The target is a YCII-related domain-containing protein from an unclassified Leucobacter.

Target sequence: MRYLLLWHTDENELRERSPEWHEEIAAFLTRFEDELASTSELEWTEVLAPEAQAVMVGPGPVARDRDPAIEGKPLGRVWAVRAETRDRVVELASELAGELDAWIEVRAALPGSQRP

Starting binder sequence: NDDDGDNDDDLKNTHFVMVQILTQLYRGLDFRRVRKQLKRNKTIRRLGKQLARADKNGASQAEITAIARQLKAAIDADQ

Folding the sequences together gives this model.
């Protein structure tokens, strides 16, 4: 079964982290992603552009900048994972949450979802 | 007032942007070593600041990649 692991990020909070923290996170995420790829559990991952580049598009030809006061923290990173059980995906999300010192949202992809 | 480019806040921001962007484009970079290089190498510092400005200003992906390529080459050359 397929799941999305979602890390919603605040640029100000990330900028407050030490350079050492960012170095450790970069190394951790490389190992995390490599391990999941080696077990065929990682389908894809994305790092999204800064929130300042985001556009909200409404019904009709309406567009505006994203405003976090209205929309909340933007999505920053996504891991699409293949896991046999919910317990496995919670284990993966727990590892991310512990290392990132952040909440990770877990969303199941429904059966028959279109895949890239 | 023009600091010699070693302001801690400027270097921290430059390092932050370098980690975020270079991680997407290149694997296996040692960002602890890169932080030391950023402090001691004027070319790396200049290119890192250029990358940070381009990112802040919403430059195209092509522009970001071009600066990142020059930065990666400078990092590799600075052994």
């Amino acid at each position: 079964m397929r799941y999305l692991l979602l890390w919603h990020t605040d640029e100000n909070e990330l900028r407050e982290r030490s350079p050492e923290w960012h170095e450790e996170i970069a190394a951790f995420l490389t190992r995390f992603e490599d391990e999941l790829a080696s077990t065929s559990e990682l389908e894809w991952t994305e790092v999204l552009a800064p929130e300042a580049q985001a556009v909200m598009v409404g019904p009709g030809p309406v567009a505006r900048d994203r405003d976090p006061a209205i929309e909340g923290k933007p999505l920053g990173r996504v891991w699409a994972v293949r896991a046999e059980t919910r317990d496995r995906v919670v284990e993966l999300a727990s590892e991310l949450a512990g290392e990132l010192d952040a909440w990770i949202e877990v969303r199941a992809a429904l059966p028959g979802s279109q895949r890239p | 007032n023009d600091d010699d480019g070693d302001n801690d806040d400027d270097l921290k921001n430059t390092h932050f942007v370098m980690v975020q962007i270079l991680t997407q484009l290149y694997r296996g970079l040692d960002f602890r070593r890169v932080r030391k290089q950023l402090k001691r190498n004027k070319t790396i510092r200049r290119l890192g600041k250029q990358l940070a400005r381009a990112d802040k200003n919403g430059a195209s992906q092509a522009e970001i990649t071009a600066i990142a390529r020059q930065l990666k080459a400078a990092i590799d050359a600075d052994q």

Every structure and outcome here is a computed prediction, and none rests on a binding measurement.

## Trial 1

What does F16M/V17I, in the binder's first helix, do to the starting design?

It is expected to make little difference, so the starting design remains the template, the best design so far. M16 lies against target L14, R15 and H22 as F16 did, suggesting that a flexible hydrophobic chain can stand in for the ring. V17 only grazes target R15, and I17 has no lasting contact. Elsewhere, binder D55 gains contacts with target P50 and Q53, while binder N13, F31 and R32 lose interactions.

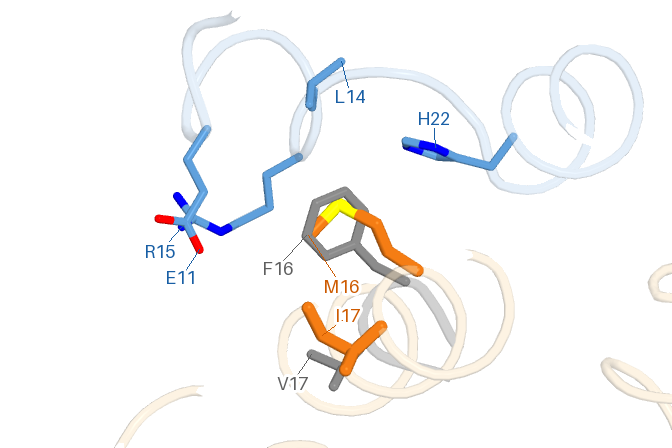
F16M/V17I near target E11, L14, R15 and H22, with old side chains gray, new ones orange and target residues blue. The close-ups each come from a single predicted structure, whose polar contacts are dashed; only those that persist from model to model count as bonds in the text.

## Trial 2

What happens when V17I is paired with H15Q?

The pair is expected to hurt badly, and no reliable binding pose emerges. Binder H15, in the first helix, rests against target P19 and E23 and hydrogen bonds to E23. Glutamine can hydrogen bond too, but has no ring to lay against proline. Since V17I was tolerated in trial 1, losing that ring is the likelier cause.

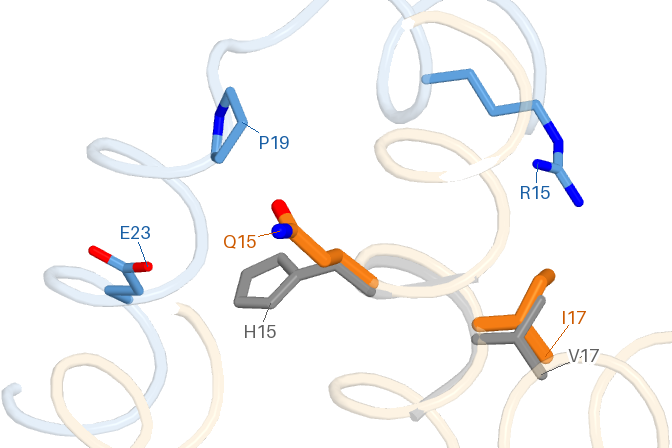
H15Q/V17I laid onto the template's pose, near target R15, P19 and E23.

## Trial 3

How does H15L/V17I/R32A fare?

These mutations are expected to hurt greatly, leaving the binder's placement uncertain. Leucine is hydrophobic but lacks the flat face and hydrogen bonding of H15. Alanine removes the salt bridge from R32, in the binder's second helix, to target E23. E23 thus stands to lose polar partners from both helices, though the mutations' effects cannot be separated.

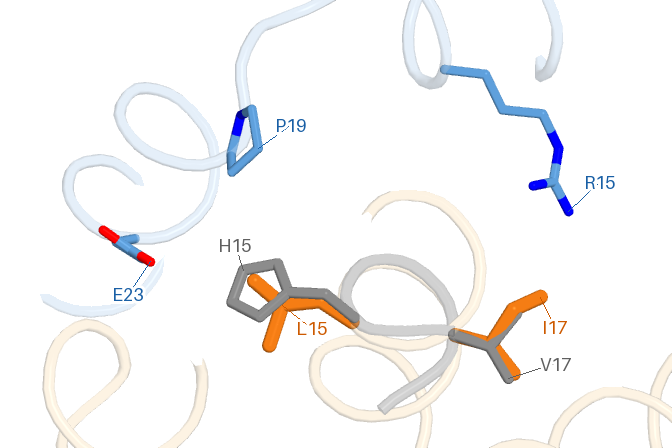
H15L/V17I laid onto the template's pose, near target R15, P19 and E23.

## Trial 4

What comes of F16W/R27I/F31Q?

The set is expected to hurt severely, with no convincing complex predicted. Tryptophan may be too bulky for the place F16 holds beside target L14, R15 and H22. Isoleucine cannot replace the salt bridge from R27, in the binder's loop, to target D34. Glutamine puts a polar group where F31, in the second helix, covers target A26. Any of these could be responsible.

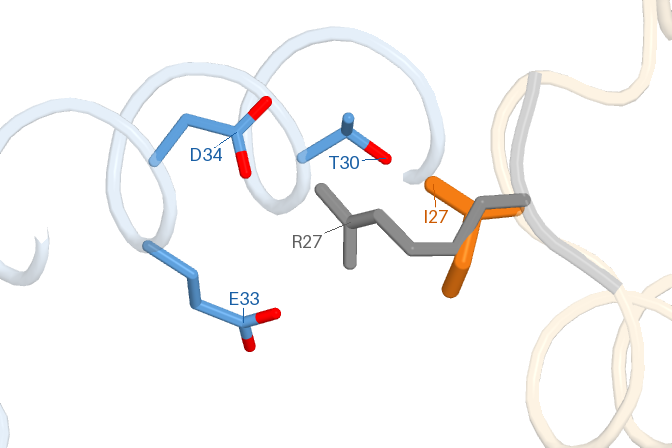
R27I laid onto the template's pose, near target T30, E33 and D34.

## Trial 5

What is the effect of K12L/F31R?

It is expected to hurt heavily, and the binder finds no dependable pose. K12, in the binder's first helix, leans on target P19, and F31 on target A26. Leucine shortens the first side chain and removes its charge, while arginine brings charge to a small nonpolar contact. Either could be a poor fit.

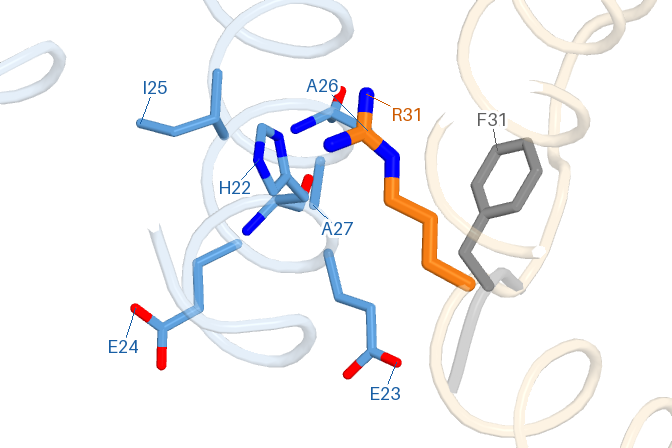
F31R laid onto the template's pose, near target residues H22 through A27.

## Trial 6

Where does H15F/R32K take the design?

This pair is expected to help, and it becomes the template. F15 keeps the contacts with target P19 and E23 but gives up histidine's hydrogen bond. K32 still touches E23, without arginine's salt bridge. A gain despite these losses suggests that an aromatic face against P19 matters more than the hydrogen bond, although neither mutation is tested alone.

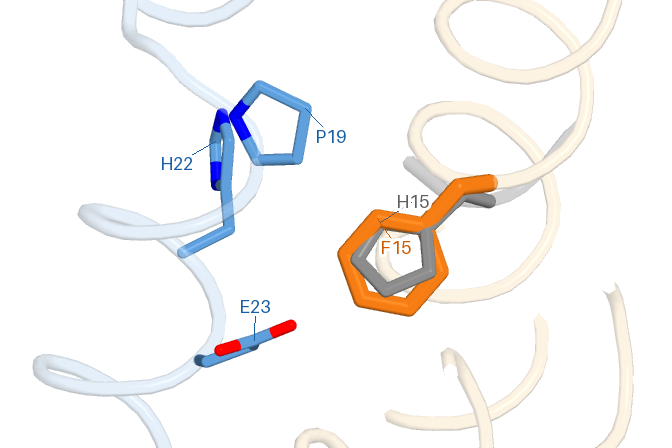
H15F near target P19, H22 and E23.

## Trial 7

How does the new template respond to K12L/K32N?

The change is expected to hurt sharply, and the pose becomes unreliable. The binder's lysines lie against target P19 and E23, respectively, and both replacements are shorter and uncharged. K12L also featured in trial 5, which casts suspicion on it, but losing the positive charge near E23 could matter as much.

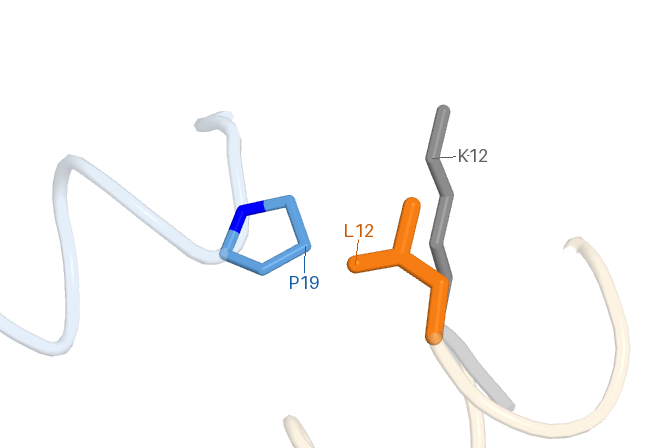
K12L laid onto the template's pose, near target P19.

## Trial 8

What follows from F16Y/R27Y/R35T?

Together they are expected to hurt a great deal, yielding no trustworthy pose. Tyrosine adds a hydroxyl where F16 nestles among target E11, L14, R15 and H22. In this template R27 pairs with target E33, while R35, in the second helix, touches target P19 and forms salt bridges with E20 and E23. Neutralizing both arginines plausibly leaves these acidic patches poorly matched.

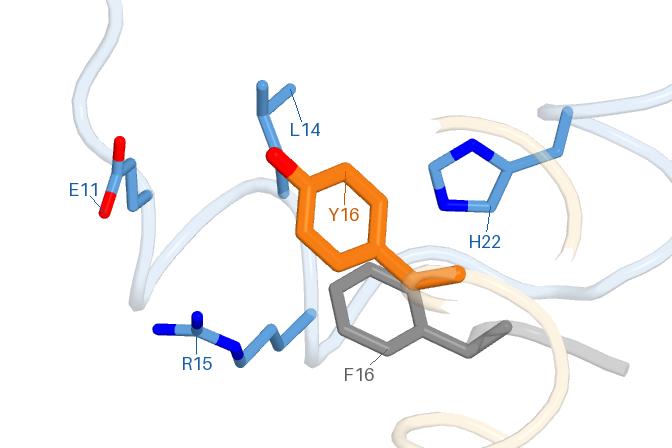
F16Y near target E11, L14, R15 and H22.

## Trial 9

What does D4A/N13E/Q24T bring?

The combination is expected to help and is carried forward. In the binder's first helix, the hydrogen bond from N13 to target R15 becomes a salt bridge from E13, and T24 touches target V47 as Q24 did. Position 4, in a loop, has no stable target contact either way. The new charge pair is the most evident explanation, though it is not isolated.

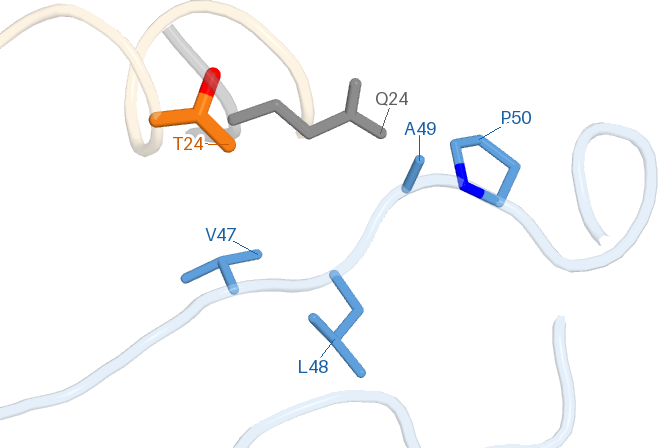
Q24T near target V47, L48, A49 and P50.

## Trial 10

How does Q20I/R27H compare with the template?

It is expected to hurt. Q20, in the binder's first helix, only brushes target H22, whereas I20 settles against target P50. However, H27 offers just a hydrogen bond to target D34, where R27 formed salt bridges with E33 and D34. The lost charge pairing may outweigh the added hydrophobic contact.

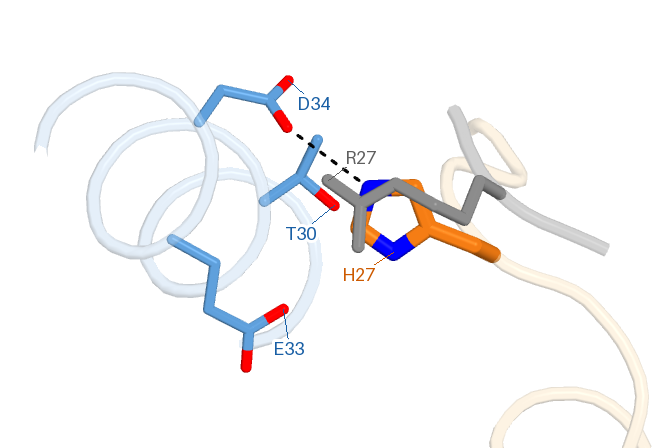
R27H near target T30, E33 and D34.

## Trial 11

What about F31V/K32D/R35E, all in the second helix?

This set is expected to hurt badly, and no credible pose is found. All three original residues touch target E23, with R35 forming a salt bridge. The new acidic side chains would probably repel that glutamate, and valine has less reach than F31 to cover E23 and A26.

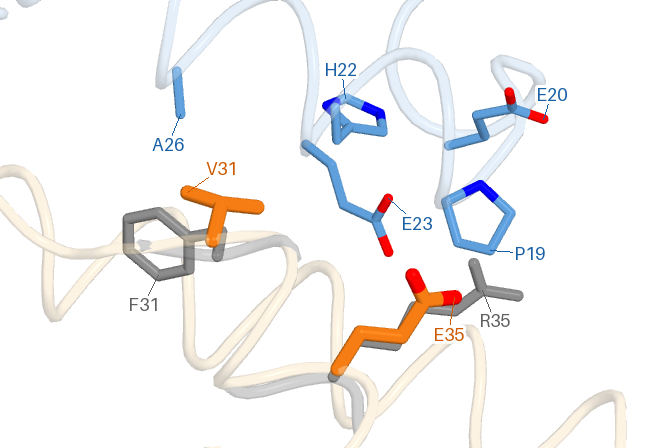
R35E/F31V laid onto the template's pose, near target P19, E20, H22, E23 and A26.

## Trial 12

What happens with F16Y/R27S?

These mutations are expected to hurt greatly, leaving the complex ill defined. Serine is too short and lacks the charge to replace the salt bridges from R27 to target E33 and D34. Tyrosine again adds a polar tip near target L14, R15 and H22. Unlike in trial 8, R35 is intact, so keeping it is not enough.

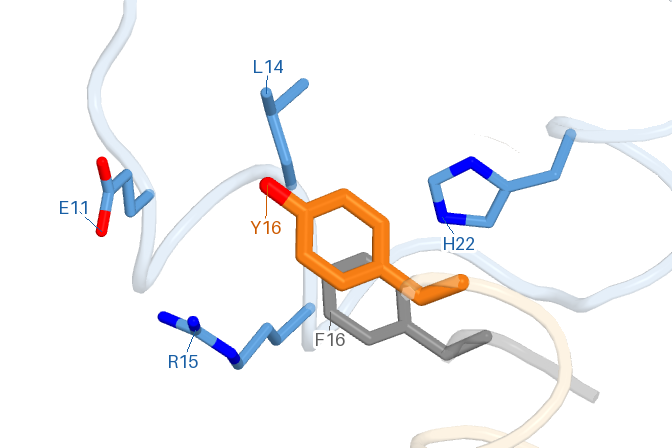
F16Y near target E11, L14, R15 and H22.

## Trial 13

What does Q20K/K39L do?

It is expected to help, and the template takes on both mutations. Where Q20 hardly met target H22, K20 reaches a salt bridge with target E11, although it also approaches the positive target R15. Position 39, in the second helix, makes no lasting target contact before or after. The E11 pairing is the likelier source of the gain, but K39L may contribute indirectly.

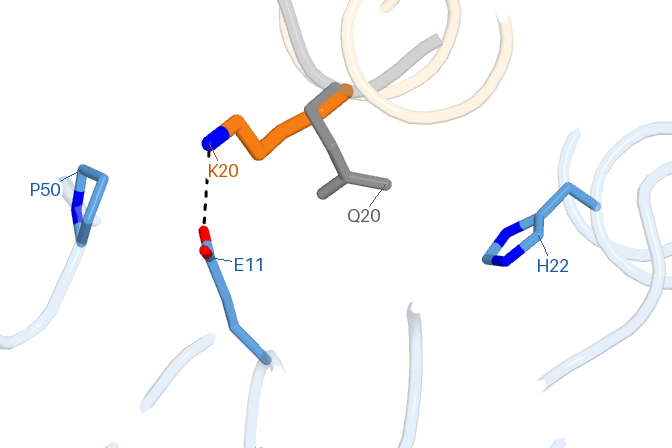
Q20K near target E11, H22 and P50.

## Trial 14

How does K32E/R35K turn out?

The pair is expected to hurt severely, with no well-supported pose. E32 would put a negative charge against target E23. K35 stays positive but lacks the broad guanidinium group with which R35 engages target E20 and E23. Repulsion is a plausible cause, so this trial cannot say whether lysine alone would serve at position 35.

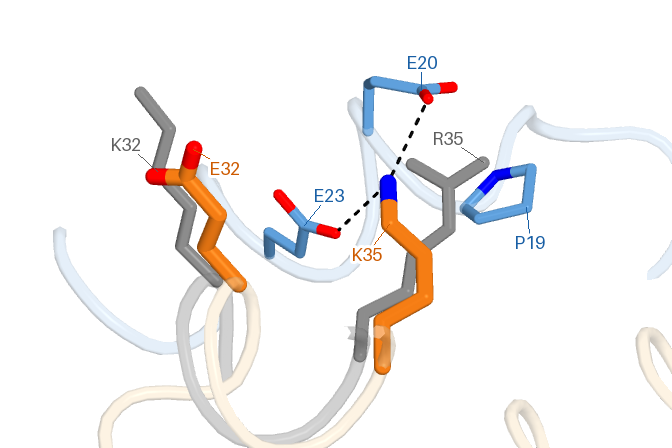
R35K/K32E near target P19, E20 and E23.

## Trial 15

What results from F16W/F31S/R35Y?

The mutations are expected to hurt heavily, and the binder has no settled placement. Tryptophan may crowd target L14, R15 and H22, serine removes the ring covering target E23 and A26, and tyrosine cannot form the salt bridges to target E20 and E23. With so much altered, no single cause stands out.

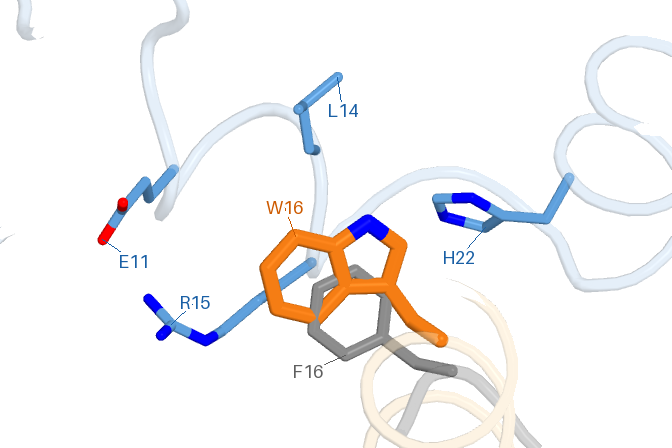
F16W near target E11, L14, R15 and H22.

## Trial 16

What effect does T14V/I21T have in the first helix?

It is expected to help, giving a new template. Neither position holds a persistent contact with the target, before or after. The only new feature is that D55, in the binder's third helix, comes near the like-charged target E11, which should be unfavorable. The contacts do not explain this gain.

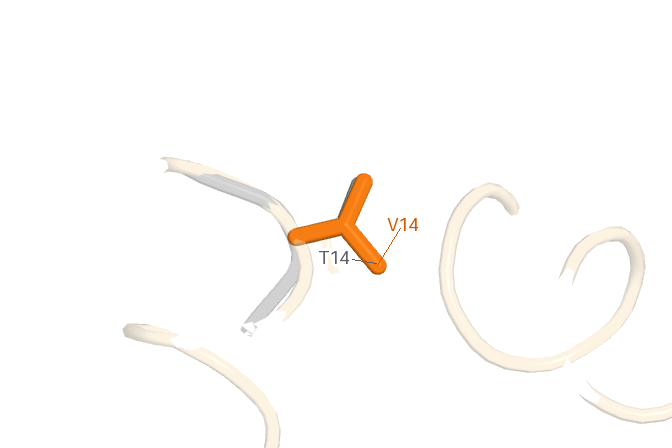
T14V, with no target residue close enough to be drawn.

## Trial 17

How does the template take V19I/R27F/R35Q?

This combination is expected to hurt sharply, and no reliable pose results. V19, in the binder's first helix, only skims target H22, and isoleucine is a modest enlargement. The other mutations remove the charges that pair with target E33 and D34 and with E20 and E23, which seems the likelier problem.

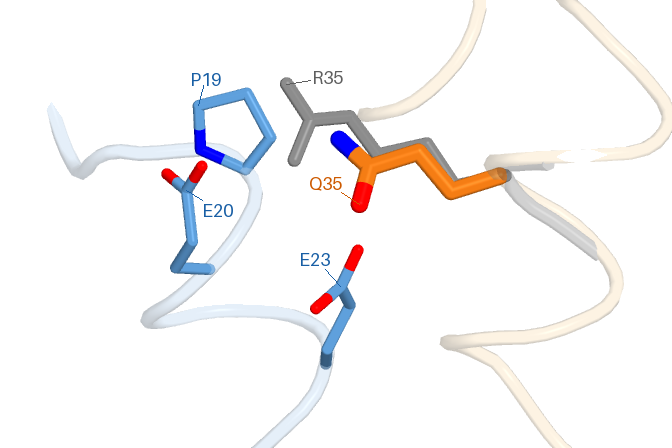
R35Q laid onto the template's pose, near target P19, E20 and E23.

## Trial 18

What is the outcome of F15A/K20R?

It is expected to hurt greatly, even though a pose is still predicted. A15 touches target P19 and H22 but loses the contact F15 had with E23. R20 keeps the salt bridge to target E11 and reaches V47 and P50, while lying near the positive R15. Binder V19 now meets target H22, and binder D55 trades its proximity to E11 for a salt bridge with R15. These additions apparently cannot offset the missing ring, though K20R may share the blame.

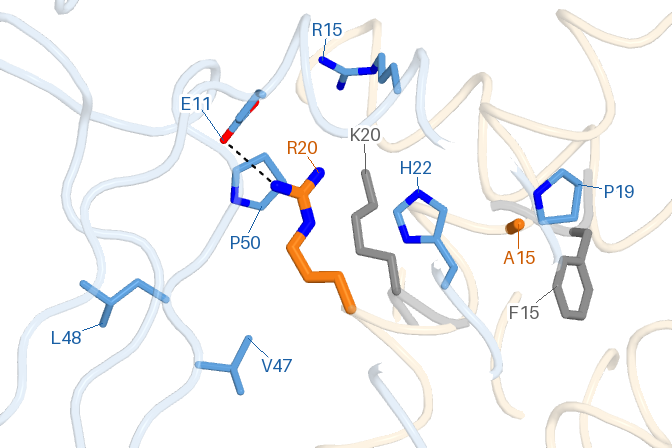
K20R/F15A near target E11, R15, P19, H22, V47, L48 and P50.

## The final design

The best design is the template from trial 16, carrying D4A/N13E/T14V/H15F/Q20K/I21T/Q24T/R32K/K39L. It is predicted to be far better than the start, with a confidently modelled interface.

Final binder sequence: NDDAGDNDDDLKEVFFVMVKTLTTLYRGLDFKRVRKQLLRNKTIRRLGKQLARADKNGASQAEITAIARQLKAAIDADQ

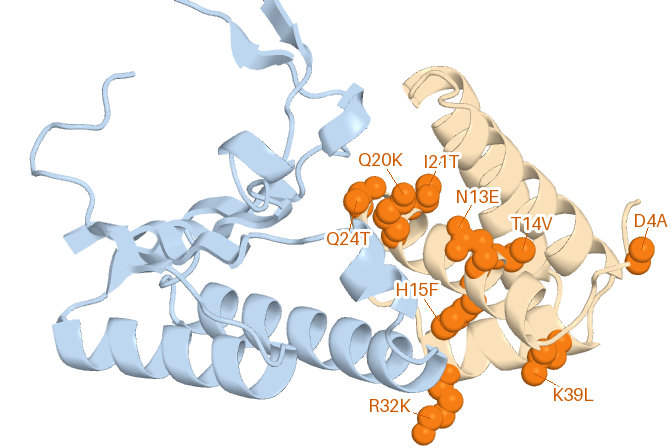
The whole final complex, with the target pale blue, the binder pale orange and side chains that differ from the start as orange spheres.

## What this target wants

The predictions favor a hydrophobic center with well-matched charges around it. At binder position 15 they favor an aromatic ring against target P19 and E23, preferably phenylalanine. Position 16 suits phenylalanine, or possibly methionine, against target L14, R15 and H22. F31 covers target E23 and A26, K12 rests on P19, and T24 touches V47.

Around this center, the favored designs pair binder R27 with target E33 and D34, and binder R35 with E20 and E23, with K32 alongside E23. Binder E13 complements target R15, and binder K20 complements target E11.

The predictions argue against acidic residues at binder positions 32 and 35, losing the arginines at 27 and 35, removing the rings at 15 and 31, tyrosine or tryptophan at 16, and leucine at 12. Because every trial combines mutations, these preferences are inferred from patterns, and none is established for a single residue.